The target was a DUF4254 domain-containing protein from an Acidobacteriota bacterium.

Target sequence: MTGYYGKPLLLKILFVMGLLSSQAGGPNRCLPDRDRKALDKNSGPIERFLLLAKIGERQTSRLGGPFPAQPTWGEQRPLRGQRSPAEVLDVHDCAWSELLEELFDWKPQHPHDRDAIQELLRRARRVEKKLIDLRQTGTAYHPAPTEIDSRLQTSLQRIREVEERLLTLSN

Starting minibinder sequence: SEEEEIERRMEEAAERMKKARDELDEALGKVDKDTRDELLDTFFELDEAANRLYFGPATEARADEVFAKLEKLEKAIKKVT

Backbone model:
């Protein structure tokens, strides 16, 4: 070894711990309380997977905002309590990341598990298509701002990781 | 004609959605977080249906969906005001 583990290794450890700390936490972390409570009522892994995918997919409905053919809808102030696009993508990424983590140690055990994997894959592919469409066109009249485009790319990478895992499990 | 009737329904929906959005925003300031999240979900379901009607084929079925979700939102707002 070169003997230079001090500051570079320490910075690496602090960086990784910072990332883990931002993802770890109590019951009010990245998912809305209502979604967390719904997840807690489901003890079976399949039911939890399907609910996480549903939560994640629901976020894509919140990214386009009002439809562009009505400028007052697209140019209106956000509703009170409406999450910003970045906050919506945080919830999206959180739901799909939790699903990915739960799939890591899970293996299909019953024939019906294959049906669940296909449903999860179908939802993930719908989400991927919506995110690609948003990056290419934004809305019908408004391309995504540069800041949101960067976040969409991150979210796309996350959904593709989920698809890849689901495809591995389908084999 | 069917096209003229669908266009009339689309104009009515646009006016009612604009009014419902204003009323929704006021209600969102008066309710707890869980109720607010439910109202916002209802609104975004309507928004998604409206996108299908306005940016896709304007069919009677799509107009029916928009009006059903619009009524659902209007009732939900009334329940908390």
């Amino acid at each position: 070894m070169t003997g230079y583990y001090g500051k570079p290794l320490l910075l690496k450890i602090l960086f990784v711990m910072g990332l883990l700390s931002s993802q770890a936490g109590g019951p009010n972390r990245c998912l809305p309380d209502r979604d967390r409570k719904a997840l807690d009522k489901n003890s079976g892994p399949i039911e939890r997977f399907l609910l996480l995918a549903k939560i994640g997919e629901r976020q894509t409905s919140r990214l386009g905002g009002p439809f562009p053919a009505q400028p007052t809808w697209g140019e209106q102030r956000p509703l009170r309590g409406q999450r910003s696009p970045a906050e919506v993508l945080d919830v999206h990424d959180c739901a799909w990341s939790e699903l990915l983590e739960e799939l890591f140690d899970w293996k299909p055990q019953h024939p019906h598990d294959r049906d669940a994997i296909q449903e999860l894959l179908r939802r993930a592919r719908r989400v991927e298509k919506k995110l690609i469409d948003l990056r290419q066109t934004g809305t019908a009249y408004h391309p995504a701002p540069t800041e949101i485009d960067s976040r969409l790319q991150t979210s796309l990478q996350r959904i593709r990781e989920v698809e890849e895992r689901l495809l591995t499990l389908s084999n | 004609s069917e096209e003229e009737e669908i266009e009339r329904r689309m104009e009515e929906a646009a006016e009612r959605m604009k009014k419902a959005r204003d009323e929704l925003d006021e209600a969102l300031g008066k309710v707890d977080k869980d109720t607010r999240d439910e109202l916002l979900d209802t609104f975004f379901e309507l928004d998604e249906a409206a996108n299908r009607l306005y940016f896709g084929p304007a069919t009677e079925a799509r107009a029916d969906e928009v009006f059903a979700k619009l009524e659902k939102l209007e009732k939900a707002i009334k329940k908390v005001t």

No experimental measurements enter this account; all structures and effects on binding are predictions.

The first step introduced D47->R, and the binder was predicted to become much weaker. D47, on the binder's second helix, had only grazed target G65, P66 and F67, and with arginine there the complex could not be modelled reliably. A long, positive side chain may have crowded this loop or been repelled by nearby target arginines. The starting sequence remained the working design.

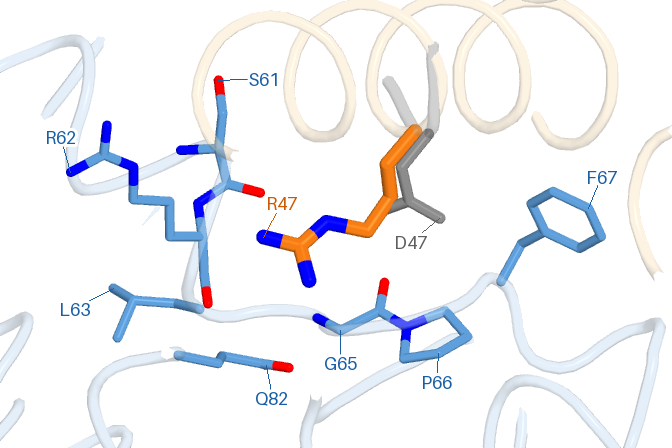
D47->R overlaid on the earlier design's pose near target G65, P66 and F67, with the old side chain in gray, the new one in orange and target residues in blue. Each close-up shows one of several predicted models, with close polar atoms joined by dashes; the text counts only contacts that most of the models share.

In the next step, D37->E pushed predicted binding sharply upward. D37, also on the second helix, had made only marginal contact with target R34. E37 formed salt bridges with target R62 and R83 and a backbone hydrogen bond with R62, so the extra methylene probably brought the negative charge within reach of these arginines. Binder D41 also gained a salt bridge with target R58, although binder L40 and A50 lost packing contacts. This variant became the working design.

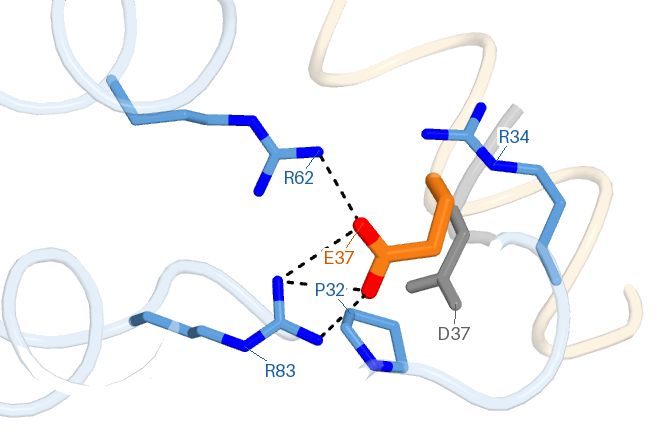
D37->E with target P32, R34, R62 and R83.

As for K18->A, the binder was expected to bind about as well as before. K18, on the first helix, had lightly brushed target W73, while alanine made no lasting contact. Some contacts shifted elsewhere, but the lysine itself appeared to contribute little. The working design kept K18.

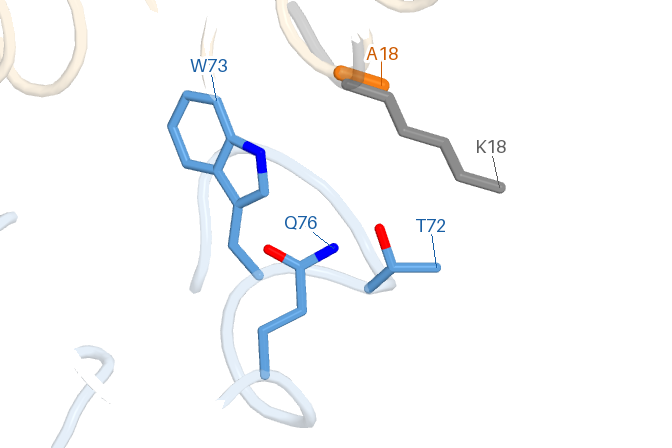
K18->A with target T72, W73 and Q76.

Substituting D34->L gave a binder predicted to be weaker. On the second helix, D34 had rested against target R34 and formed a salt bridge with target K37. Leucine preserved the packing but could not pair with the lysine, and binder E37 also lost its bonds to target R62. The acid therefore seemed to matter for its own salt bridge and possibly for positioning its neighbours. The mutation was dropped.

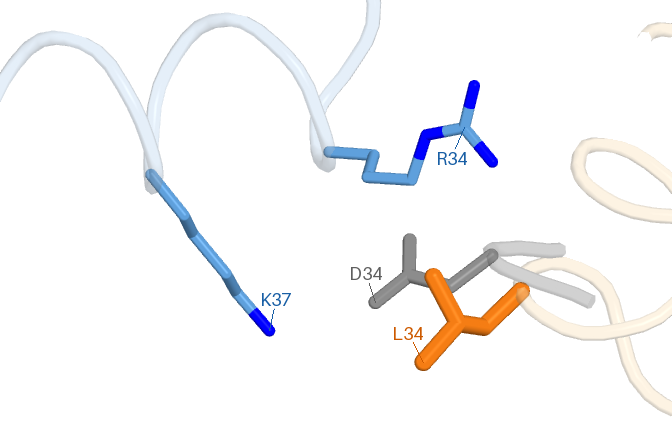
D34->L with target R34 and K37.

D25->Y drove computed binding steeply downward. From the first helix, D25 had lain against target L79 and hydrogen-bonded with target R80, including its backbone. The tyrosine variant yielded no dependable binding geometry. A bulky ring was probably a poor replacement for a short hydrogen-bond acceptor so close to the target's main chain, and D25 was retained.

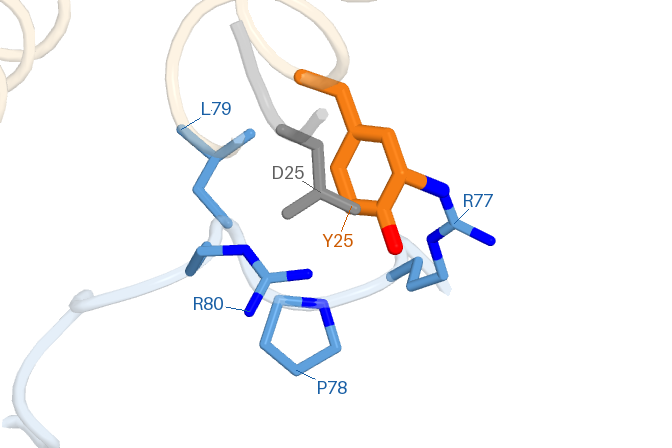
D25->Y with target R77, P78, L79 and R80.

With F55->W, predicted binding stayed about the same. F55, near the end of the second helix, had packed against target P68, whereas the larger tryptophan found no stable partner. Losing this ring-to-proline contact had little apparent cost, which suggested a peripheral role. The working design was unchanged.

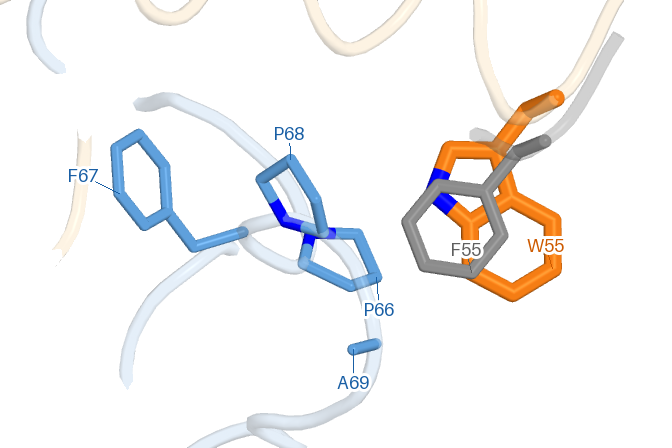
F55->W with target P66, F67, P68 and A69.

Swapping in R36->E left the binder on a par with the working design in the prediction. R36, on the second helix, had skimmed target R80 and G81, and glutamate only skimmed G81. An acid might seem well suited to an arginine-rich surface, but this one formed no salt bridge, which probably explained why reversing the charge brought no benefit. It was not carried forward.

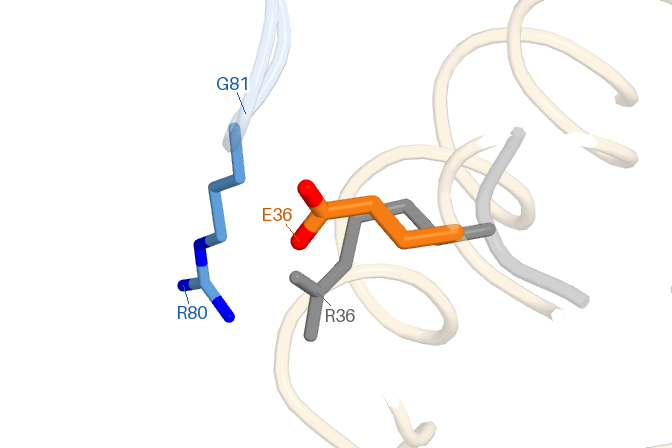
R36->E with target R80 and G81.

D41->W lowered predicted binding substantially. D41 lay on the second helix within a cluster of target arginines, forming salt bridges with R34, R58 and R62. With tryptophan, the binder could not be placed on the target with confidence. The mutation removed the charge and added a large ring, and either change could have disrupted the cluster. The working design kept D41.

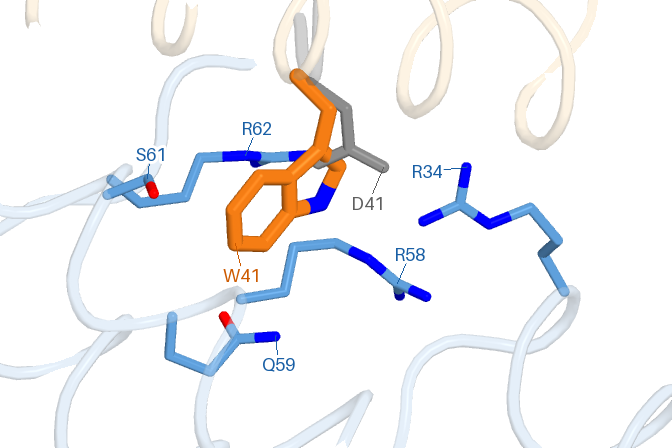
D41->W overlaid on the earlier design's pose, with target R34, R58 and R62.

For F55->M, the modelled binding was much as before. Like tryptophan, the flexible methionine failed to maintain the contact that F55 had made with target P68. Both substitutions were thus tolerated without a steady replacement contact, supporting the view that this position contributed little. F55 stayed in place.

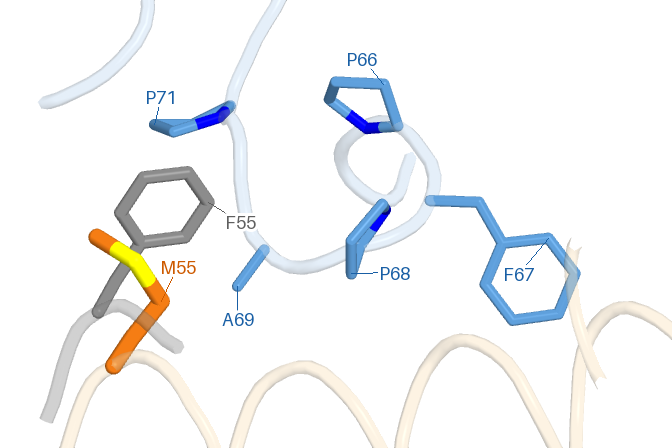
F55->M with target F67, P68, A69 and P71.

Introducing E26->D produced a binder expected to match the working design. Both acids at this first-helix position made only glancing contact with target R80, so side-chain length seemed unimportant here. Binder D41 lost its contacts with target R58 without an evident penalty, suggesting that this particular pairing was dispensable. The mutation was not adopted.

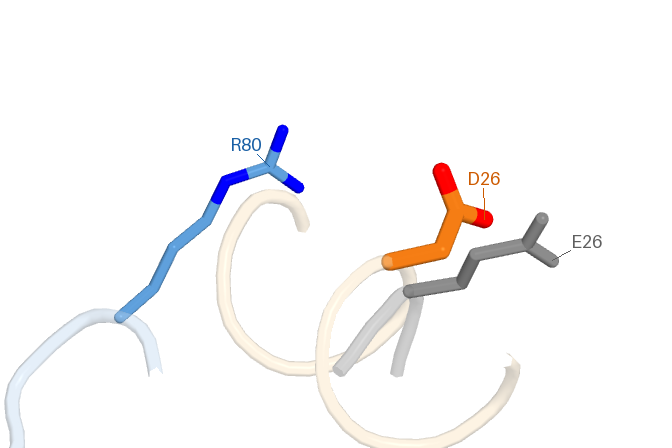
E26->D with target R80.

R21->E sent predicted binding far downward. R21 had extended from the first helix to pack against target W73, Q76 and L79 and to hydrogen-bond with the backbone of target R77. No credible complex emerged with glutamate, which is shorter and cannot donate a hydrogen bond to a backbone carbonyl. Despite the target's many positive charges, this loop appeared to suit a long hydrogen-bond donor, and R21 was kept.

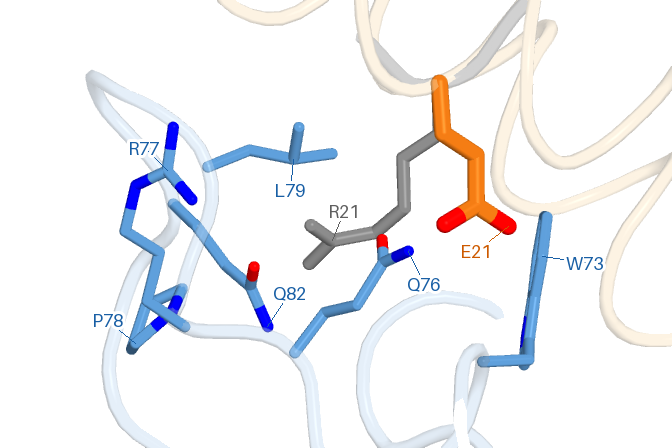
R21->E overlaid on the earlier design's pose, with target W73, Q76, R77 and L79.

As for E38->D, the binder was predicted to bind better. E38, on the second helix, had simply packed against target R34, whereas D38 formed a salt bridge with it. The shorter side chain presumably held its carboxylate at a more suitable distance from the arginine. Lengthening an acid had helped at the adjacent position 37, so the preferred length seemed to depend on where each partner lay. The mutation joined D37->E in the working design.

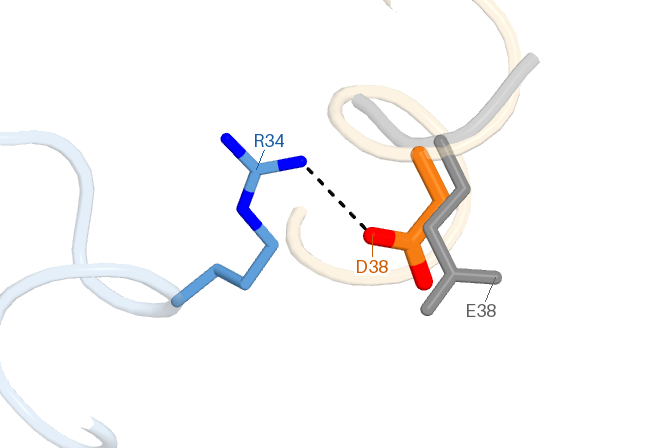
E38->D with target R34.

Substituting A14->M left predicted binding essentially level. A14, on the first helix, had been at the edge of contact with target A69, and methionine established no persistent interaction. The added hydrophobic bulk apparently found no pocket to fill, and the working design retained alanine.

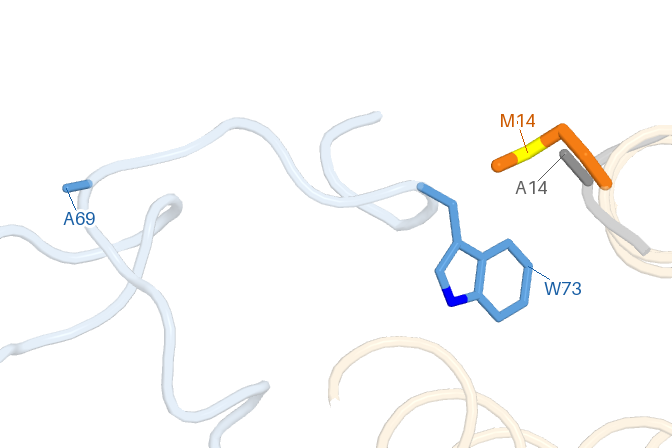
A14->M with target A69 and W73.

L24->G caused a large fall in computed binding. L24 had packed from the first helix against target L79, and the glycine variant had no well-defined placement on the target. Removing the side chain probably left a gap in the hydrophobic surface that received L79. Glycine also tends to destabilize helices, and the two effects could not be separated. L24 was retained.

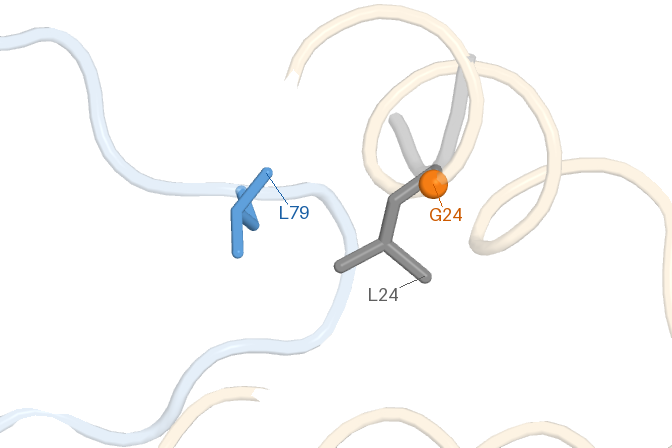
L24->G overlaid on the earlier design's pose, with target L79.

With N51->F, the binder was predicted to bind far worse. N51, on the second helix, had no steady target contact in the working design, yet phenylalanine left the binding arrangement unresolved. Lost contacts did not explain this result, although the ring may have been too large for the space beside target G65 and P66. The mutation was discarded.

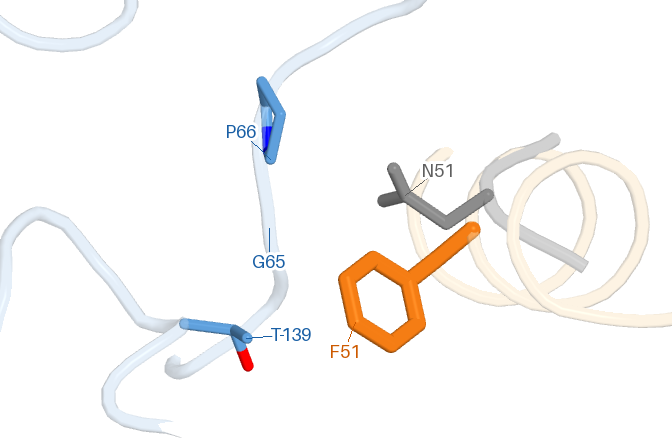
N51->F overlaid on the earlier design's pose, with target G65, P66 and T139.

The best design overall carried D37->E + E38->D. It was predicted to bind far better than the starting design, and its interface was modelled with confidence.

Final minibinder sequence: SEEEEIERRMEEAAERMKKARDELDEALGKVDKDTREDLLDTFFELDEAANRLYFGPATEARADEVFAKLEKLEKAIKKVT

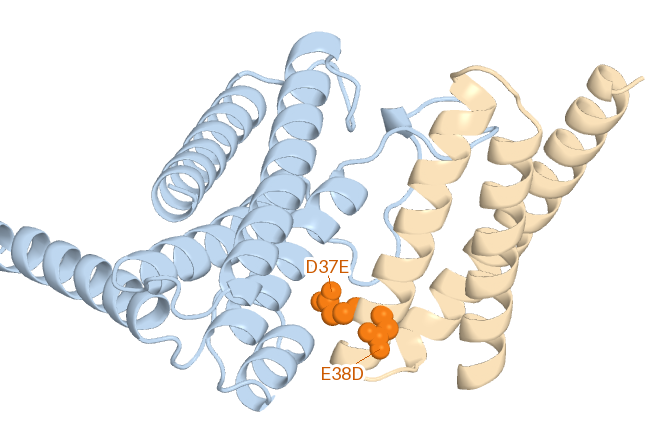
The whole final complex, with the target in pale blue, the binder in pale orange and the side chains from D37->E + E38->D as orange spheres.

The predictions favored a binder whose second helix presented well-placed acids to the target's basic patch. Binder D34 paired with target K37, E37 with target R62 and R83, D38 with target R34, and D41 with target R34, R58 and R62. Length mattered, with glutamate preferred at position 37 and aspartate at 38, while hydrophobic replacements at 34 and 41 were unfavorable.

They also favored a close fit to the target loop from Q76 to R80. This called for a long hydrogen-bond donor at binder position 21, a hydrophobic side chain at 24 and a small acceptor at 25. Binder L28, L40 and F43 completed the packing around target L79. Farther along the interface, binder M17, F43, D47, A50 and Y54 met target F67 or P68, binder F44 lay against target S61, R62 and Q82, and binder E48 paired with target K130. Of these supporting positions, only 47 was varied.

Binder positions 14, 18, 26, 36 and 55 tolerated the mutations tried but offered no predicted gain. Overall, the predictions favored tuning the reach of acids already facing the target's arginines, while avoiding bulky rings at binder positions 25, 41 and 51, arginine at 47, an acid at 21 and glycine at 24.